The target is a DinB-like domain-containing protein from Bacillales.

Target sequence: MLTTTVSELKVLLQSVPRSFLALNPNELVQPRMEGKWSRLQILGHLCDSALHNVSRFVQMQHQTEPLSITPYHQDQWVESQQYVSAPIEEVLNLWISLNQSVIRVLSSMPETGESATCVLPDGSVVTMEWLAQDYVQHLKHHLQQIFGEHHNLGTE

Starting minibinder: MKKYKITIKEAYELYQKVLKEGKDDNDYDLFKKEVFKVLKEKGVEEEDLEEMWRGVLDYFFKRFFLGEEQ

Folding the sequences together gives this model.
């Protein structure tokens, strides 16, 4: 299960940077709609997600009690990181580096680490494997927001 | 997509609804909830929802981001 998750992340690390840099820079920094994040801010949010989740993956391996997952304030993180005005390549390089770290932690994890658990905000107990897969699913969701209009329109 | 009990057209319509109604910091959770709702209406058992959701999202992503035929 973690092998599949790691393989998916490796594919994304190879394909996303080229695709992201091929987008028009003006489109990257404009809000997609009023009140919505820009594509650059979405990529920044993915950096925040990687940061929080790699910390979770490490902590879960080394504690006896299930890790309690506390949601973070995503809007506050995006604002505090100033992704709206950050250099595009700096955010992309951060995304690459953080996900390389995620891959390293997940790839080196012993089999017992895959069975480590955490408690979600709704009280349900899930494994490392579940959390790592959900991390990738959340990542894919936001990549669709960044790239979906370019791939699905096909008219210009 | 028969094994996922939701068509690509249905998934796309739910995704568009979520983009219009949700905020960026909750739209993943909203999309997942909407897909779960449709899966439950189609008779999927609670214990199978997570696996089917993963398949739907993976197929949706491959179709619309990677351009793969399925």
């Amino acid at each position: 299960m973690l092998t599949t998750t790691v393989s998916e992340l490796k594919v994304l690390l190879q394909s996303v940077p080229r695709s992201f840099l091929a987008l028009n820079p003006n489109e990257l920094v404009q809000p997609r709609m009023e009140g919505k994040w820009s594509r650059l801010q979405i990529l920044g949010h993915l950096c925040d997600s990687a940061l929080h989740n790699v910390s979770r993956f490490v902590q879960m391996q080394h504690q006896t009690e299930p890790l309690s997952i506390t949601p973070y304030h995503q809007d506050q993180w995006v604002e505090s990181q100033q992704y709206v005005s950050a250099p595009i390549e700096e955010v992309l390089n951060l995304w690459i580096s953080l996900n390389q770290s995620v891959i390293r932690v997940l790839s080196s994890m012993p089999e017992t680490g895959e069975s480590a658990t955490c408690v979600l905000p709704d009280g349900s107990v899930v494994t490392m494997e579940w959390l790592a897969q959900d991390y990738v699913q959340h990542l894919k969701h936001h990549l669709q927001q960044i790239f979906g209009e370019h791939h699905n329109l096909g008219t210009e | 997509m028969k094994k996922y009990k939701i068509t690509i057209k249905e998934a796309y319509e739910l995704y568009q609804k979520v983009l219009k109604e949700g905020k960026d910091d909750n739209d993943y959770d909203l999309f997942k909830k909407e897909v779960f709702k449709v899966l439950k209406e189609k008779g999927v058992e609670e214990e199978d929802l997570e696996e089917m959701w993963r398949g739907v999202l993976d197929y949706f992503f491959k179709r619309f981001f990677l351009g793969e035929e399925q």

All structures and outcomes described here are computed predictions, and none has been measured in the laboratory.

The first mutant, D27H+F61Y, is a far poorer predicted binder than the starting design, which remains the running best. The binder's loop residue D27 hydrogen-bonds to target H141 and Q145, while F61 in helix 3 rests against target L12, K140 and L143. The mutant cannot be placed reliably on the target. Histidine may disrupt the hydrogen bonds, or the tyrosine hydroxyl may suit a greasy patch poorly, but the two effects cannot be separated.

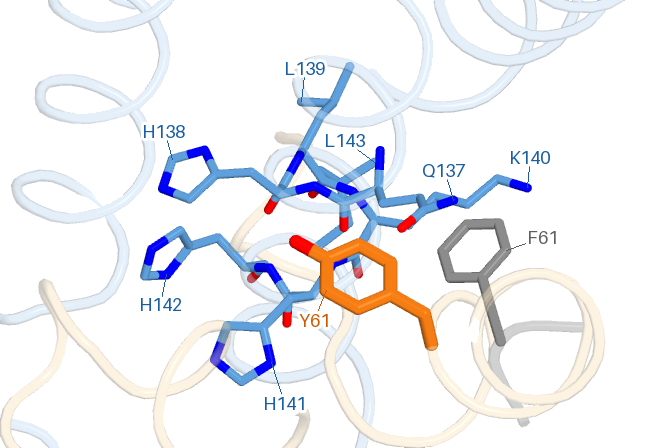
F61Y is overlaid on the earlier pose near target K140, H141 and L143, with the old side chain gray, the new one orange and target residues blue. Each close-up shows one of several predicted models, with close polar atoms joined by dashes; some don't hold up in repeat predictions, and the text doesn't count them.

L19T, in helix 1, leaves computed binding about the same and is not kept. Both residues hydrogen-bond to target K36 through their backbone, which probably explains why the side chain can change.

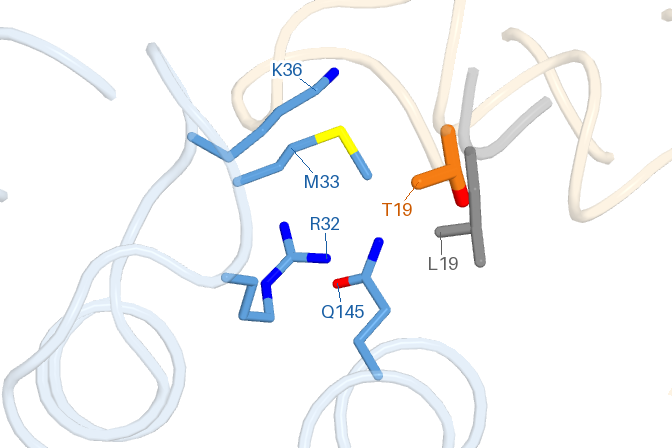
L19T is shown with target R32, M33, K36 and Q145.

With the loop mutation D24K, predicted binding is weaker. D24 forms a salt bridge with target R32, lies against K36 and W37, and hydrogen-bonds to the W37 backbone. The mutant has no dependable pose, plausibly because it brings a positive charge to an already positive patch.

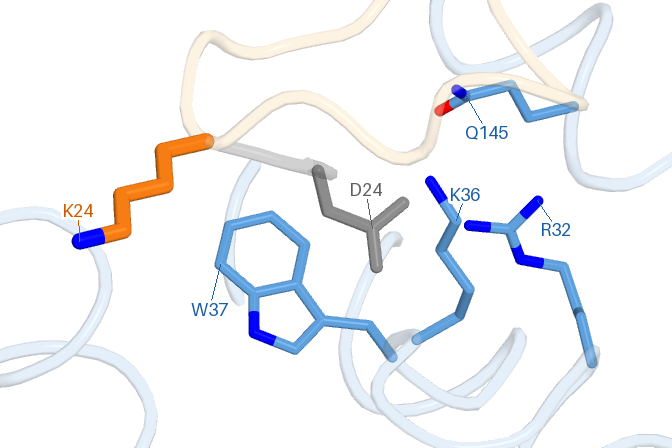
D24K is overlaid on the earlier pose beside target R32, K36 and W37.

F61R outperforms the running best in silico by a wide margin and replaces it. Arginine keeps the contacts with target L12 and K140, loses L143, and sits near the like charge of K140, none of which explains a gain. However, the whole binder shifts. Its Y12 and Q16 gain hydrogen bonds to target Q144, and its Y15 to target H141, while binder L19 and D24 lose contacts at target K36 and, for D24, R32. The benefit may come from this new seating.

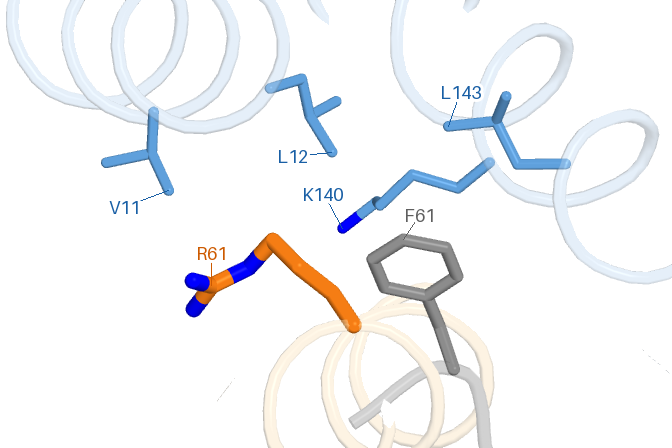
F61R is shown among target V11, L12, K140 and L143.

Computed binding goes down sharply with M52W in helix 3. M52 has no persistent contact with the target, so the contacts do not explain why the mutant's placement becomes uncertain. The bulky ring might disturb the binder's own fold.

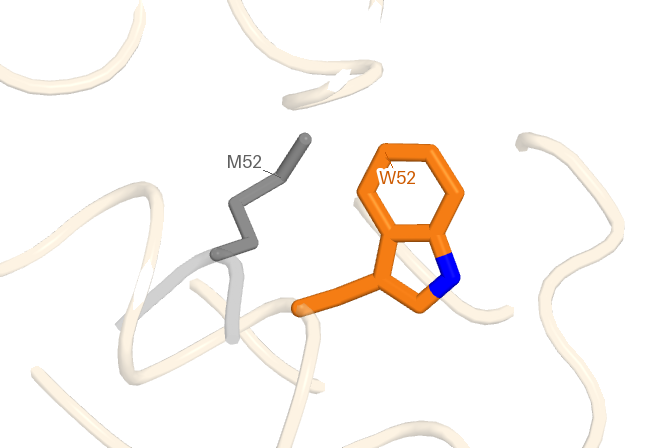
M52W is overlaid on the earlier pose, with no target residue near enough to draw.

K32N, in helix 2, underperforms in silico. K32 makes a salt bridge with target D134, whereas the shorter, neutral asparagine finds no lasting partner. Losing that charge pair is the likely cost.

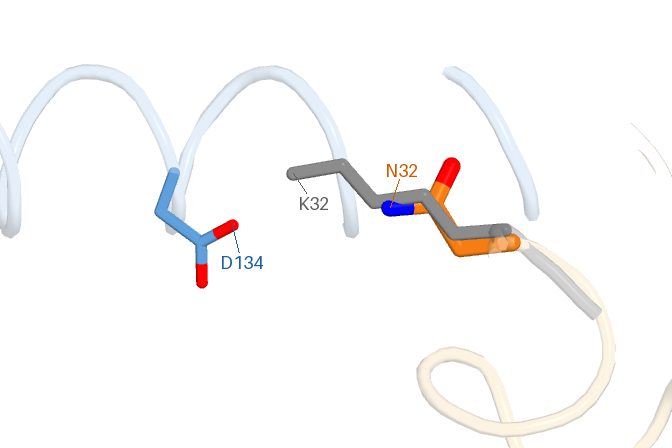
K32N is shown with target D134.

L57F makes the design much less likely to bind, by the model. From helix 3, L57 nestles against target Q137, K140 and H141. No reliable pose emerges with phenylalanine, suggesting that a larger, rigid ring does not fit this space.

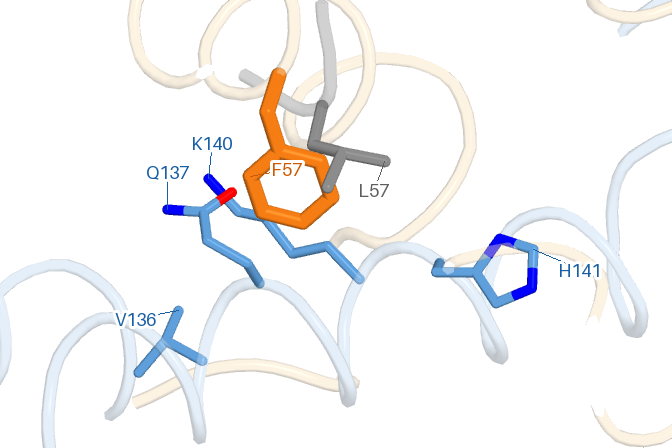
L57F is overlaid on the earlier pose near target Q137, K140 and H141.

For K9A, in helix 1, predicted binding is far weaker. K9 holds no steady contact with the target, yet the mutant cannot be positioned with confidence. The contacts leave this result unexplained.

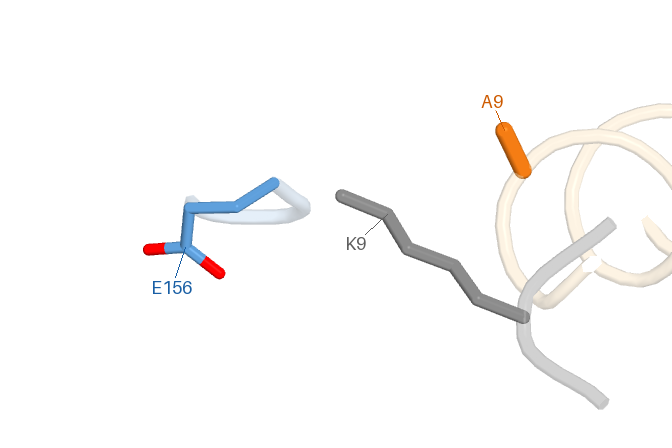
K9A is overlaid on the earlier pose with target E156.

R54E+L57I underperforms badly in silico. In helix 3, R54 lies along target Q133 and Q137, next to the patch that binder L57 covers, and the mutant has no trustworthy pose. Either the charge reversal or isoleucine's branching close to the backbone could be responsible.

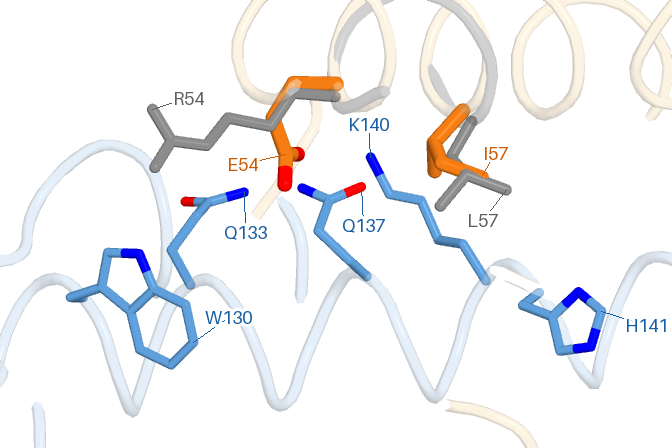
R54E+L57I is overlaid on the earlier pose near target Q133, Q137, K140 and H141.

F65M gives a much poorer predicted binder. Late in helix 3, F65 covers a largely hydrophobic surface formed by target L12, S15, V16, L143 and F147. With methionine the pose is uncertain, perhaps because a thin, flexible chain cannot cover that surface as a broad ring does.

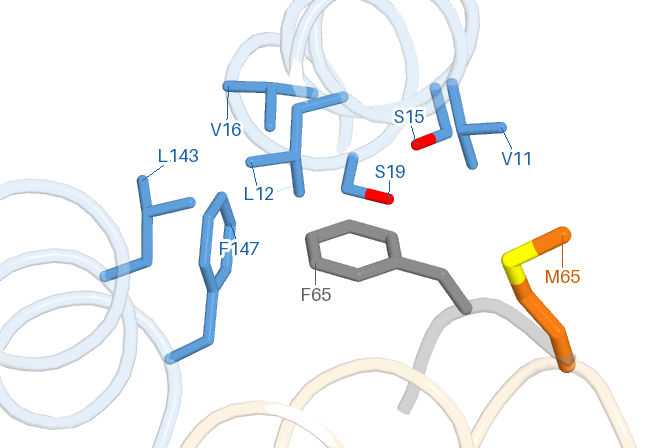
F65M is overlaid on the earlier pose among target L12, S15, V16, L143 and F147.

With Y28R in helix 2, computed binding drops steeply. The tyrosine ring sits against target Q137, H138 and H141, and the arginine mutant finds no convincing placement. A flexible, charged chain is probably a poor substitute for a ring beside these histidines.

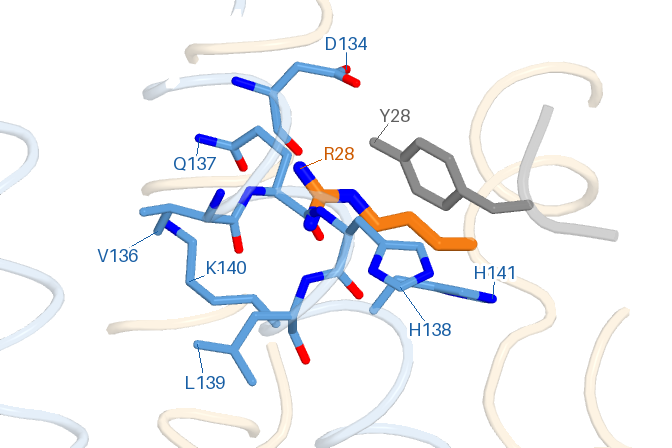
Y28R is overlaid on the earlier pose near target D134, Q137, H138 and H141.

Y28Q is also far less likely to bind, by the model, and its pose is likewise unresolved. Since glutamine is neutral, loss of the aromatic ring is a better explanation for both results than charge alone.

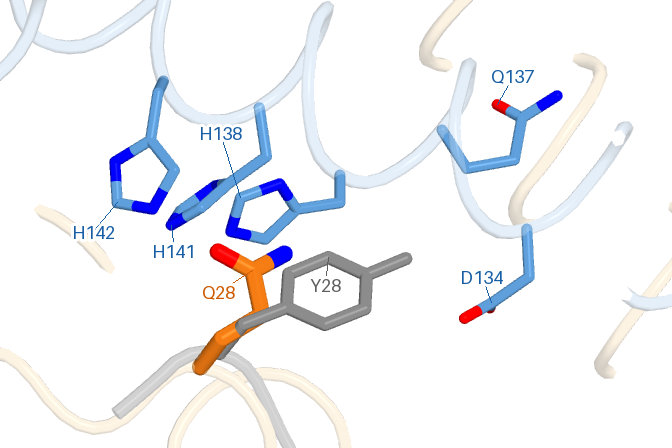
Y28Q is overlaid on the earlier pose beside target Q137, H138 and H141.

Predicted binding weakens with F60M in helix 3. Phenylalanine touches target L143 and Q144, while methionine reaches only Q144. The lost hydrophobic contact probably accounts for the difference.

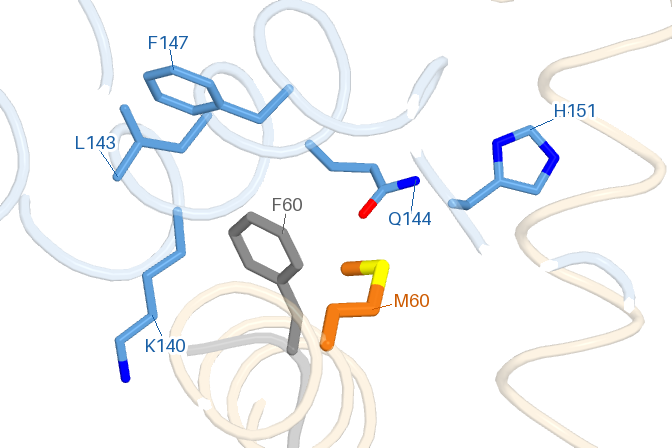
F60M is shown with target L143, Q144 and F147.

F31W+D58I is a far poorer predicted binder. F31 in helix 2 leans on target H141, and D58 in helix 3 forms a salt bridge with target K140, despite lying near the negative E8. The mutant yields no dependable pose. Crowding by tryptophan, loss of the salt bridge, or both could be the cause.

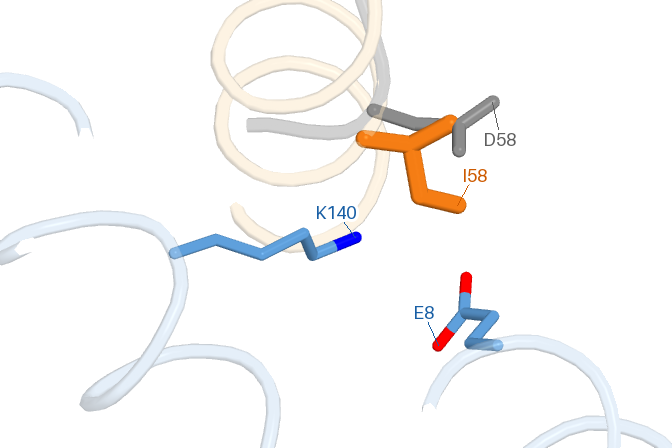
D58I is overlaid on the earlier pose with target E8 and K140.

Computed binding goes up with N26E+D29Y, which becomes the running best. In the binder's loop, N26 touches target W37 and makes a backbone hydrogen bond to Q74. E26 keeps both and adds a salt bridge with target R32, contact with K36 and a hydrogen bond to the W37 backbone. In helix 2, D29 has no lasting partner, whereas Y29 touches and hydrogen-bonds to target D134. An acid suits the basic loop and a hydroxyl suits the aspartate, so either mutation may contribute.

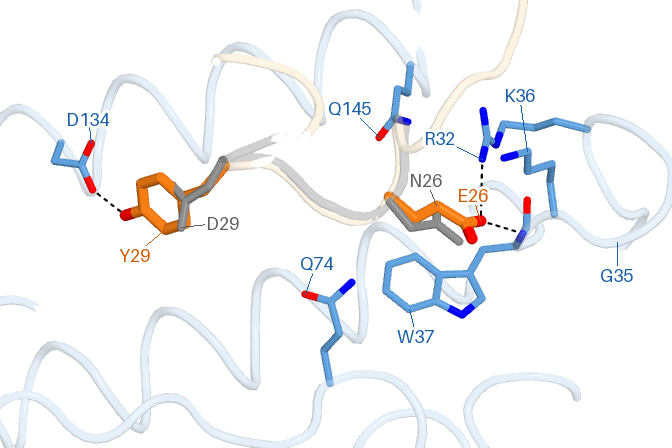
N26E+D29Y is shown with target R32, K36, W37, Q74 and D134.

D27N+V35F is a better predicted binder, and both mutations are carried forward. Loop position 27 now only grazes target Q74 with either side chain, and position 35 in helix 2 makes no steady target contact before or after. The contacts do not explain the gain, which might arise within the binder.

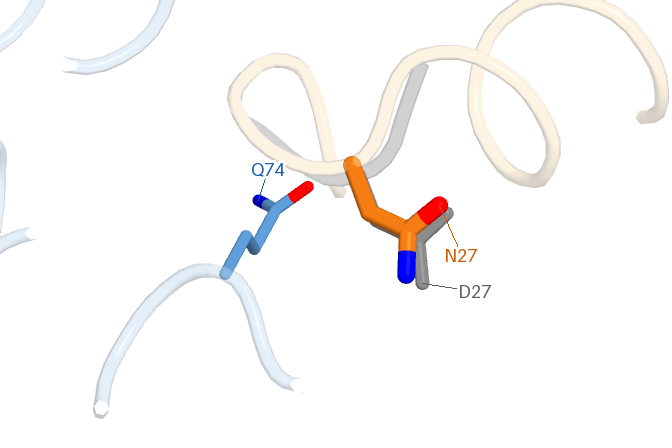
D27N is shown with target Q74.

R61F, which restores the original residue, strengthens predicted binding and gives the new running best. Phenylalanine retains the contacts with target L12 and K140, adds E8 and V11, and removes the positive charge beside K140. Elsewhere, binder E26 comes near the like charge of target D75. Arginine is favored in the starting design and phenylalanine here, so the preference seems to depend on context. Perhaps the intervening mutations now hold the binder where the ring fits better.

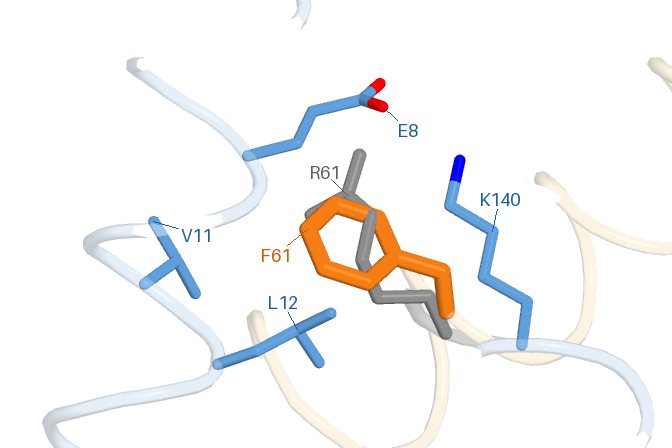
R61F is shown among target E8, V11, L12 and K140.

Y12N+W53N underperforms heavily in silico. Y12 in helix 1 touches and hydrogen-bonds to target Q144, and N12 loses both interactions. W53 in helix 3 only brushes target Q137 and H141, while N53 brushes W130. Binder Y15 also stops resting on target H141, although binder K32 gains a salt bridge with target D134. Losing either aromatic residue could loosen the interface or the fold behind it.

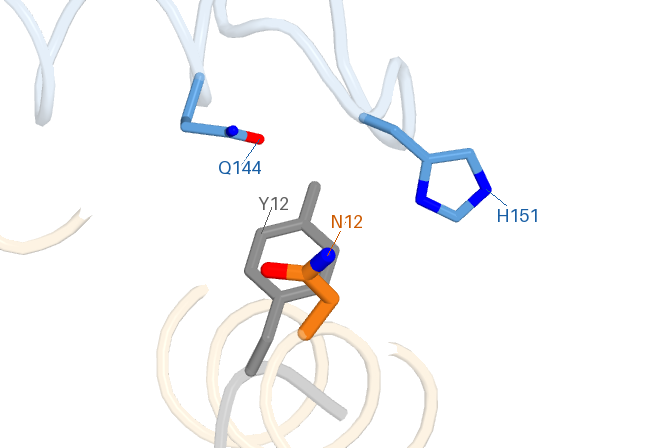
Y12N is shown with target Q144 and H151.

With K32D+R63E, predicted binding is much weaker. K32 only skims target D134 in the running best, and D32 has no steady contact. In helix 3, E63 meets target H151, where R63 had no partner. Binder F64 also reaches H151, binder Y28 gains a hydrogen bond to target Q137, and binder E26 moves away from target D75. These contacts do not explain the loss. Reversing two positive charges may make the binder too negative for a target carrying acids such as D134.

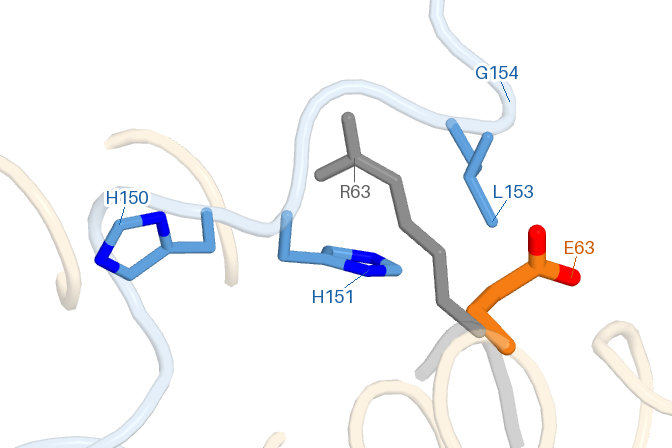
R63E is shown with target H150, H151, L153 and G154.

The best design overall carries N26E+D27N+D29Y+V35F, with F61 restored, and is a far better predicted binder than the start, with a confidently modelled interface.

Final sequence: MKKYKITIKEAYELYQKVLKEGKDDENYYLFKKEFFKVLKEKGVEEEDLEEMWRGVLDYFFKRFFLGEEQ

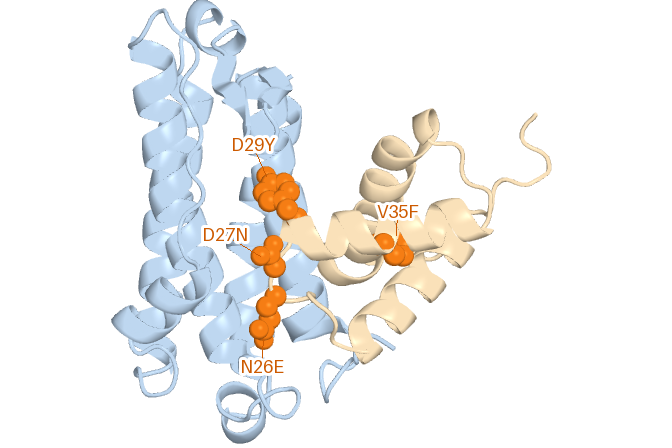
The final complex is shown with the target pale blue, the binder pale orange and the side chains of N26E+D27N+D29Y+V35F as orange spheres.

Against this target, the predictions favor a hydrophobic face on binder helix 3. That means leucine at 57 against target Q137, K140 and H141, and phenylalanines at 60 and 65 over the surface around target L12, V16, L143 and F147. Position 61 favors phenylalanine in the final setting, though arginine does better in the starting one. Alongside, binder D58 pairs with target K140.

They also favor tyrosines, which combine a ring with a hydrogen-bonding group, along the target's polar stretch from D134 to Q144. Binder Y12 meets Q144, Y15 meets H141, Y28 lies on Q137, H138 and H141, and Y29 reaches D134. The binder's loop is best kept acidic, with D25 and E26 facing target R32 and K36.

The predictions argue against a positive charge at binder position 24, losing the rings at 28, 60 or 65, a bulky ring at 57, and giving up the lysine at 32. Even K9 and M52, which make no steady contact with the target, tolerate the replacements tried poorly in the model.